Biochemist: A tyrosine on one of the target's loops stands out at this site, surrounded by nanobody framework residues. The target is an Asp23/Gls24 family envelope stress response protein from Bacillota.

Its sequence, possibly a single domain, is: MTTKIDNEYGSILISDNIVRTIASETAMTCYGIVGLAYKNLSDGFLMLLNKDNMSKGVKVYTKNNKIIIDLTVVLEYGTKIAVVCQNIIDTVKYSVENKTGLEVECVNVLVQDMRINEGK

The starting nanobody is: EVQLVESGGGLVQPGGSLRLSCAASGFSSSDYSSIGWVRRAPGKGEELVAQIFPYFGVTWYADSVKGRFTISADISKNTAYLQMNSLRVEDTAVYYCARRVLSRETGTGRQYWGQGTLVTVSS

Here is the predicted structure of the unmutated complex.
Amino acid sequence: MTTKIDNEYGSILISDNIVRTIASETAMTCYGIVGLAYKNLSDGFLMLLNKDNMSKGVKVYTKNNKIIIDLTVVLEYGTKIAVVCQNIIDTVKYSVENKTGLEVECVNVLVQDMRINEGK
Amino acid sequence: EVQLVESGGGLVQPGGSLRLSCAASGFSSSDYSSIGWVRRAPGKGEELVAQIFPYFGVTWYADSVKGRFTISADISKNTAYLQMNSLRVEDTAVYYCARRVLSRETGTGRQYWGQGTLVTVSS
């Protein structure tokens, strides 16, 4: 799926995969996130994503010529969920808009779990 | 080896200004990263104050500091700054520089901390 930007010289077509990549990389550098996650529809298990499948934690779709981004995250235990999530929402929205020129209507964050970050 | 060194803390009157610096070294060019400031005050947990994402061109601020604090980065010096204006007594805290990098191998974030610098706002 692609999203189109028109300008006075022509059109820019941006794939959903580009938006997913920017969103996932931005989210992973936000304070308080352990990782992106995916709930497998076949068995319902929650899987913490790695480098090979990280974009599965990001859904992108278009509504009224604006994009909507859904993130599924696992947060670090002991953080204030609302603060962490607002940081993620703001930062992902602005990162995608700055890098692509697309208009992001909203970013939705699903917090599936909270865990101790073993890399800390 | 990543090292973070904060400076610029001190005692200031309400309404005054301070500029904090965070010098980083040992940064890997293979990772995406952000730099931020976290503060801890007596009787309060830690609070994310501001974060800058130089690669994405994005800054973020907590509501409690919006319009008063400005985060910036000088990439050539590997240094981030927090300009704190219109300081209030409630801004009194130890301010920690925090750097977060994305581990491409595990897909998780790794956090690095400085030692902290004390900011005291009082008459």

How do they meet?

Structural biologist: Every structure and outcome here is a model's in silico assessment of the interface, with nothing measured. Numbering runs sequentially along each chain rather than following an antibody scheme. That tyrosine is target Tyr31, met by binder Val38, Glu46, Leu48 and Trp113. CDR2 lies across the target's helices, while CDR1 and CDR3 reach the stretch around target Glu25 and Thr29. Each mutant is built on, and compared with, the best design so far, called the reference.

Biochemist: What does the swap F56Y do in CDR2?

Structural biologist: Predicted affinity is higher, and this mutant becomes the reference. Binder Phe56 rests against target Ile22, Glu25, Thr26, Ser95 and Lys99. Tyrosine keeps much of that packing and adds a hydrogen bond to Glu25. Its hydroxyl probably gives the carboxylate a partner that a bare ring cannot.

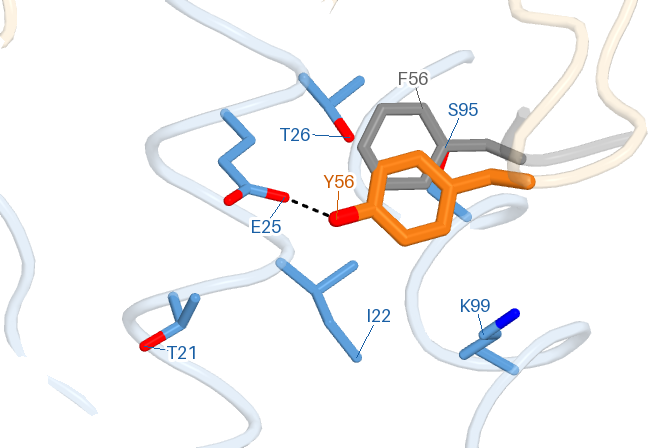
F56Y near target Ile22, Glu25 and Lys99, with the old side chain gray, the new one orange and target residues blue. Dashes in these pictures mark polar contacts in a single prediction; only those that persist from model to model count as bonds in the text.

Biochemist: And Q51H, also in CDR2?

Structural biologist: That lowers predicted affinity. In the reference, binder Gln51 hydrogen-bonds to target Asn87 and the backbone of Thr29 and Tyr31. Histidine still touches target Cys30 but loses those bonds, perhaps because a rigid ring cannot place its polar atoms as the flexible amide does.

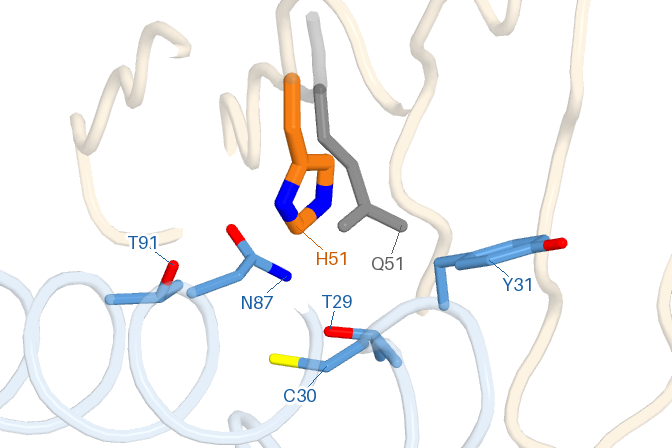
Q51H beside target Thr29, Cys30, Tyr31 and Asn87.

Biochemist: What about Q51Y?

Structural biologist: Predicted affinity is far lower. No reliable binding arrangement emerges, so there are no new contacts to read. Tyrosine may be too bulky for the polar niche that glutamine occupies.

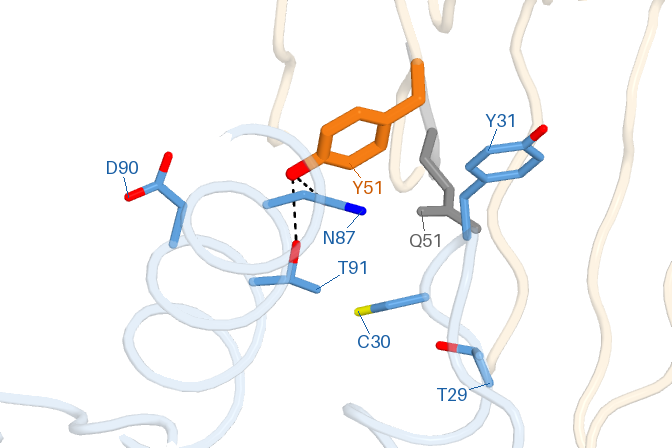
Q51Y with target Thr29, Tyr31, Asn87 and Thr91.

Biochemist: How do Q51S and F53V fare together in CDR2?

Structural biologist: The pair comes out lower in predicted affinity. Binder Ser51 keeps the bond to target Asn87 but none to the backbone. Binder Phe53 lies against target Thr26, Thr29, Cys30 and Thr91, whereas valine only grazes Thr29 and Thr91. Either loss could be responsible.

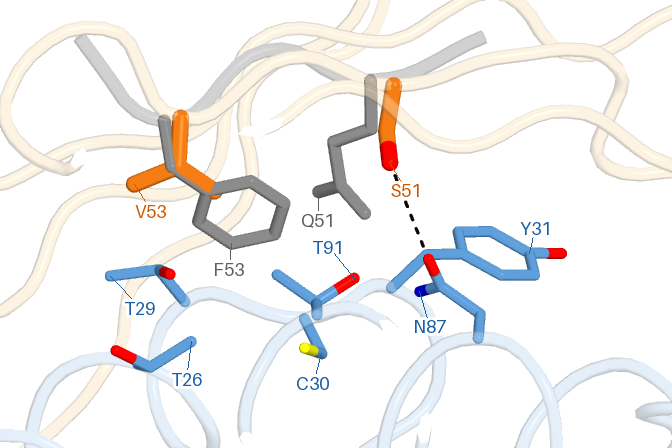
Q51S and F53V among target Thr26, Thr29, Asn87 and Thr91.

Biochemist: What happens with Y32I in CDR1?

Structural biologist: It gives higher predicted affinity and joins F56Y in the reference. Binder Tyr32 leans on target Glu25 and Thr29, which isoleucine hardly reaches. Other contacts shift both ways: binder Tyr56 settles against Glu25, while binder Tyr55 loses its packing with target Lys99. The contacts don't clearly explain the gain.

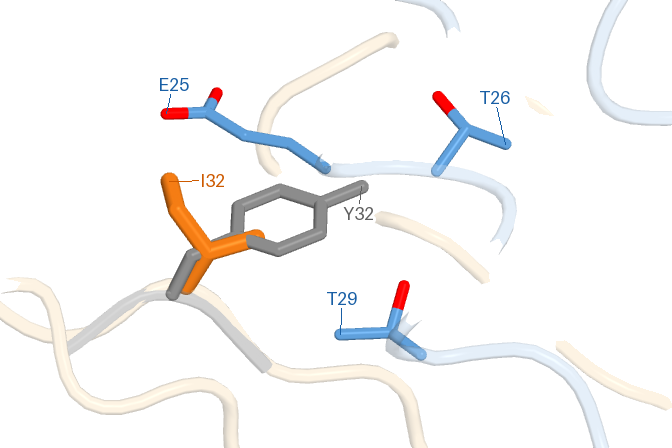
Y32I next to target Glu25, Thr26 and Thr29.

Biochemist: And Y56T, back in CDR2?

Structural biologist: Predicted affinity drops sharply, and the model cannot place this mutant with confidence. Threonine has a hydroxyl too, but presumably lacks the reach to bond with target Glu25 and the surface to cover Ile22, Ser95 and Lys99.

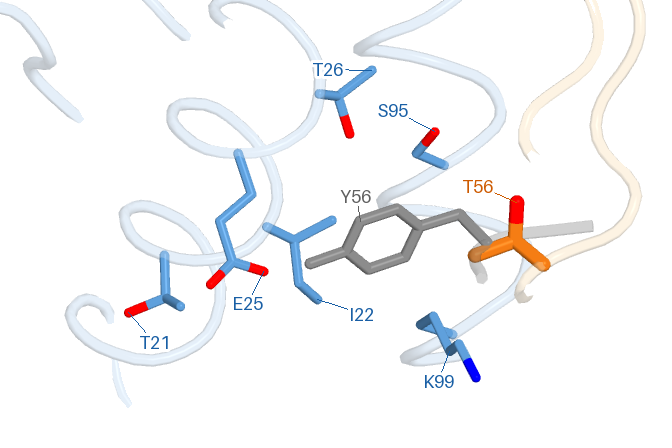
Y56T laid onto the reference's pose, with target Ile22, Glu25, Ser95 and Lys99.

Biochemist: What of V58Q in CDR2 with T106F in CDR3?

Structural biologist: This mutant has much lower predicted affinity. Binder Val58 sits against target Thr91, Tyr94 and Ser95, and glutamine lets go of Ser95. Binder Thr106 shares a backbone-to-backbone hydrogen bond with target Lys51, while Phe106 finds no lasting contact. Both positions give something up, so neither can be singled out.

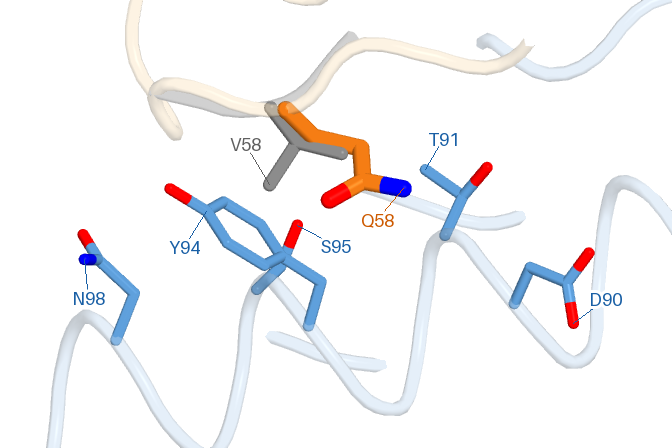
V58Q against target Thr91, Tyr94 and Ser95.

Biochemist: How does E105S in CDR3 compare?

Structural biologist: Predicted affinity is about the same, so the reference stands. Glutamate and serine each just brush target Lys51, suggesting that the negative charge contributes little.

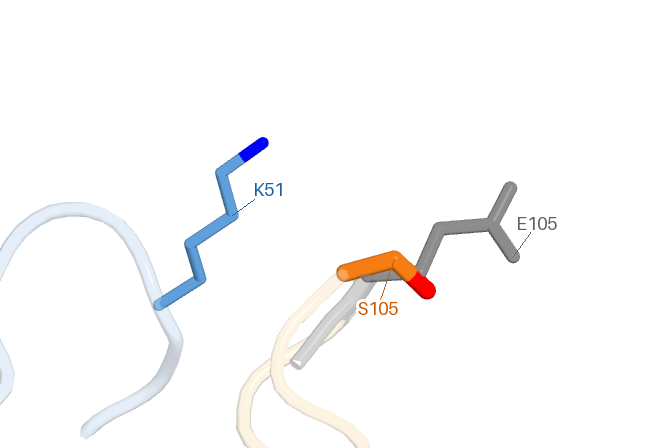
E105S near target Lys51.

Biochemist: And G57N in CDR2?

Structural biologist: It leaves predicted affinity essentially unchanged and is not kept. Binder residue 57 hydrogen-bonds to target Asn98 through its backbone, which asparagine offers just as glycine does.

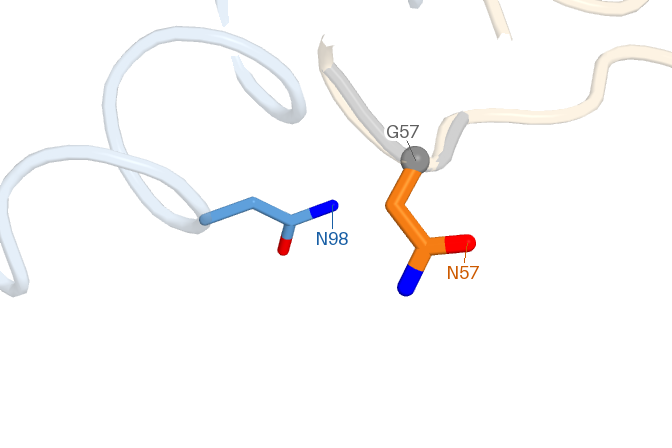
G57N beside target Asn98.

Biochemist: What comes of F53I in CDR2 with Q111N in CDR3?

Structural biologist: Predicted affinity rises, and both swaps enter the reference. Binder Ile53 keeps phenylalanine's contacts with target Thr26 and Thr91 but releases Thr29 and Cys30, which binder Ile32 and Gln51 respectively take up. Binder Asn111 skims target Glu76 and Asn117, where glutamine has no stable contact. A smaller hydrophobic residue at 53 may let its neighbours settle closer, but neither swap is tested alone.

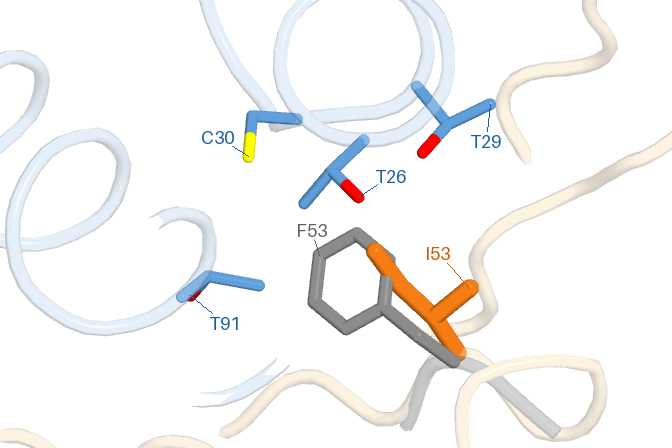
F53I among target Thr26, Thr29, Cys30 and Thr91.

Biochemist: What about Y56H, paired with R110K in CDR3?

Structural biologist: Together they make predicted affinity far lower. Binder His56 hydrogen-bonds to target Thr26 and stays against Ser95 and Lys99, but loses tyrosine's hold on Ile22 and Glu25. A new salt bridge from binder Glu46 to target Lys120 does not compensate. Binder residue 110 has no persistent contact either way, so histidine is the likelier cause, though unproven.

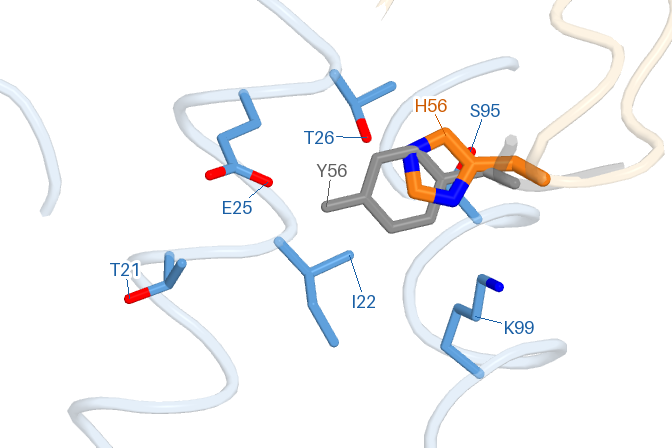
Y56H with target Ile22, Glu25, Thr26 and Lys99.

Biochemist: How does L102S do in CDR3?

Structural biologist: Its predicted affinity is lower. Binder Leu102 covers target Glu25 and Met28, while serine reaches only Met28. A small polar side chain probably leaves too much of this helical surface uncovered.

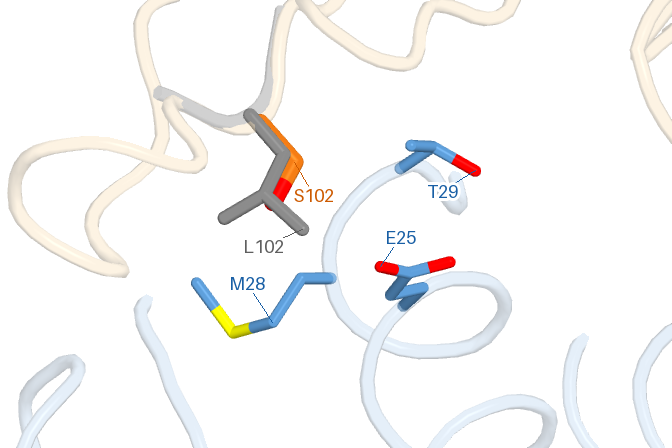
L102S near target Glu25, Met28 and Thr29.

Biochemist: And L102F?

Structural biologist: Predicted affinity holds level, so leucine stays. Phenylalanine covers target Glu25 and Met28 and adds Thr29, while binder Gln51 loses touch with target Cys30, and binder Ile53 with target Thr26. Either large hydrophobic residue seems adequate.

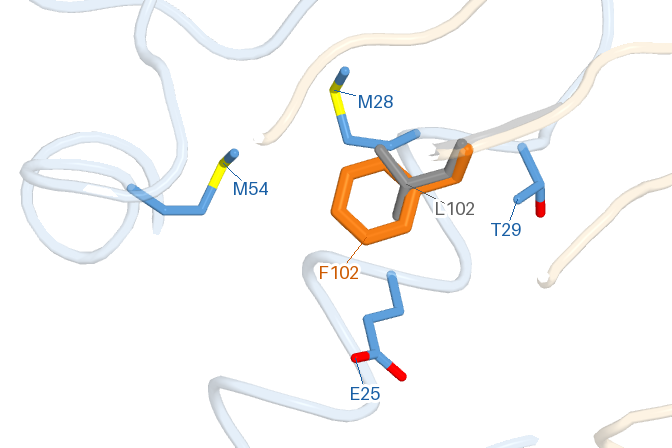
L102F alongside target Glu25, Met28, Thr29 and Met54.

Biochemist: What do Y55P and Y56F do side by side in CDR2?

Structural biologist: Predicted affinity falls a long way. Binder Tyr55 has only a glancing contact with target Lys99, and proline has no steady one. Binder Phe56 retains Lys99 but loses target Ile22, Ser95 and Glu25, hydrogen bond included. Since phenylalanine packs more broadly in the starting design, proline may be distorting the loop on top of the missing hydroxyl.

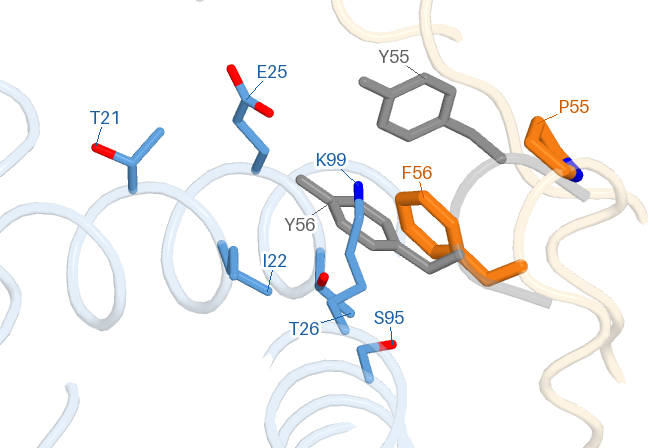
Y55P and Y56F near target Ile22, Glu25, Ser95 and Lys99.

Biochemist: How does Q51Y behave on the present reference?

Structural biologist: It is lower in predicted affinity. Here binder Tyr51 does find a place, against target Tyr31 and hydrogen-bonded to Asn87 and Thr91. However, glutamine's bond to the Tyr31 backbone disappears, and binder Ile53 loses target Thr26 and Thr91. The ring may crowd its neighbour, and the lost backbone bond echoes histidine and serine at this position.

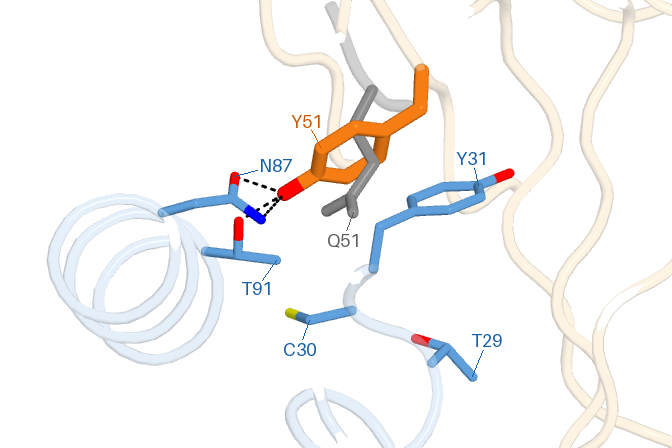
Q51Y among target Cys30, Tyr31, Asn87 and Thr91.

Biochemist: What about R100M with G107M, both in CDR3?

Structural biologist: There is little change in predicted affinity, and neither is carried forward. Binder Arg100 hydrogen-bonds to the backbone of target Met28, Ile33 and Val34; methionine forfeits those bonds and rests against Thr29 and Tyr31. Binder Met107 lies against target Ser24, Glu25, Lys51 and Met54, where glycine makes only faint contact. Added packing may offset lost bonds, or both swaps may matter little.

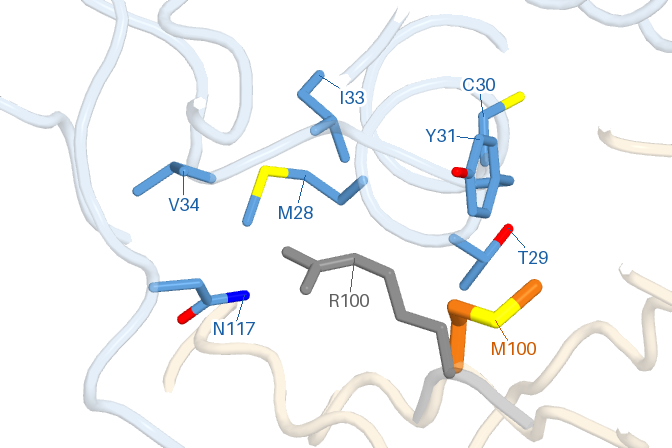
R100M with target Met28, Thr29, Tyr31, Ile33 and Val34.

Biochemist: And E105Y?

Structural biologist: Predicted affinity is much the same, leaving the reference in place. Tyrosine, like glutamate and serine, scarcely meets target Lys51, so this side chain looks peripheral.

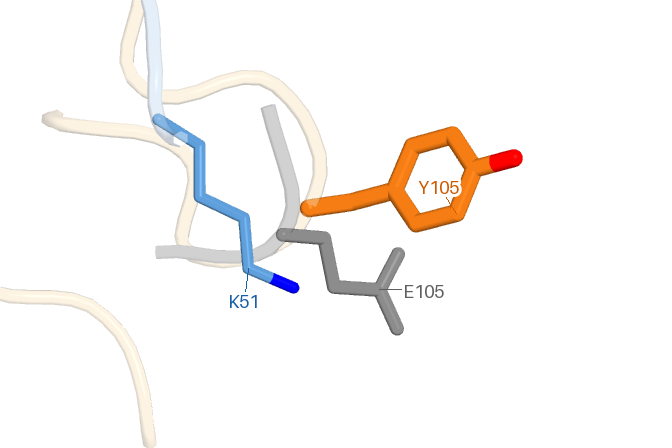
E105Y beside target Lys51.

Biochemist: What does R110H do in CDR3?

Structural biologist: It makes no appreciable difference to predicted affinity, and arginine stays. Neither residue engages the target consistently, which probably explains the tolerance.

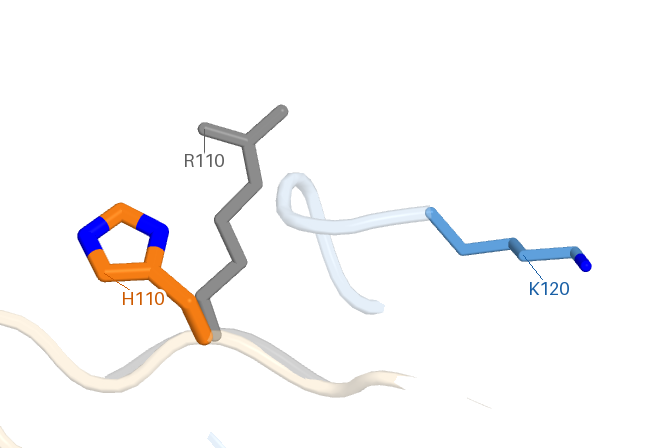
R110H with target Lys120.

Biochemist: Which design ranks best overall?

Structural biologist: The one carrying Y32I, F53I, F56Y and Q111N. Its predicted affinity is far higher than the starting nanobody's, and its interface is modelled with confidence.

Its sequence is: EVQLVESGGGLVQPGGSLRLSCAASGFSSSDISSIGWVRRAPGKGEELVAQIIPYYGVTWYADSVKGRFTISADISKNTAYLQMNSLRVEDTAVYYCARRVLSRETGTGRNYWGQGTLVTVSS

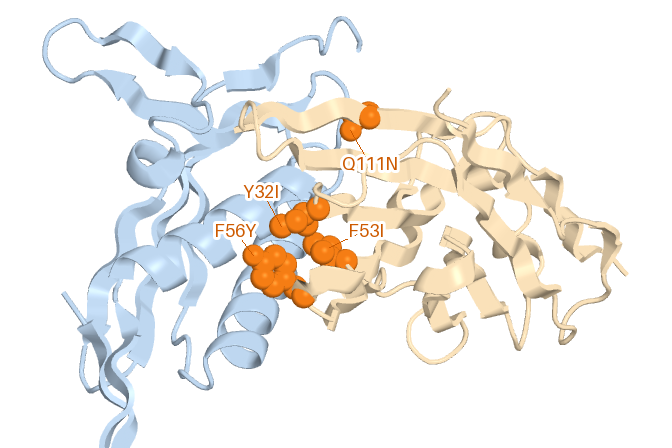
The whole final complex, with the target pale blue, the binder pale orange and side chains that differ from the start as orange spheres.

Biochemist: So what does this target want from a binder?

Structural biologist: The predictions favor a closely fitted CDR2. At binder position 56 they prefer tyrosine, with its ring against target Ile22, Ser95 and Lys99 and a hydrogen bond to Glu25. At 51 they prefer glutamine, linking the target's Tyr31 backbone to Asn87. Isoleucine does better than tyrosine at binder position 32 and also suits 53, though that evidence comes paired with Q111N. Position 102 calls for a sizeable hydrophobic residue, leucine or phenylalanine, over target Glu25 and Met28.

The best design also keeps its framework around target Tyr31, binder Trp60 against target Asn87 and Asp90, and a salt bridge from binder Arg104 to target Glu25, although no mutant tests these. Binder positions 57, 105 and 110 tolerate the swaps tried singly, and 100 and 107 accept methionines together.

The predictions argue against rings at binder position 51, a short side chain at 56 and serine at 102. They also disfavor Q51S with F53V, V58Q with T106F, Y56H with R110K, and Y55P with Y56F, without settling how much each partner costs.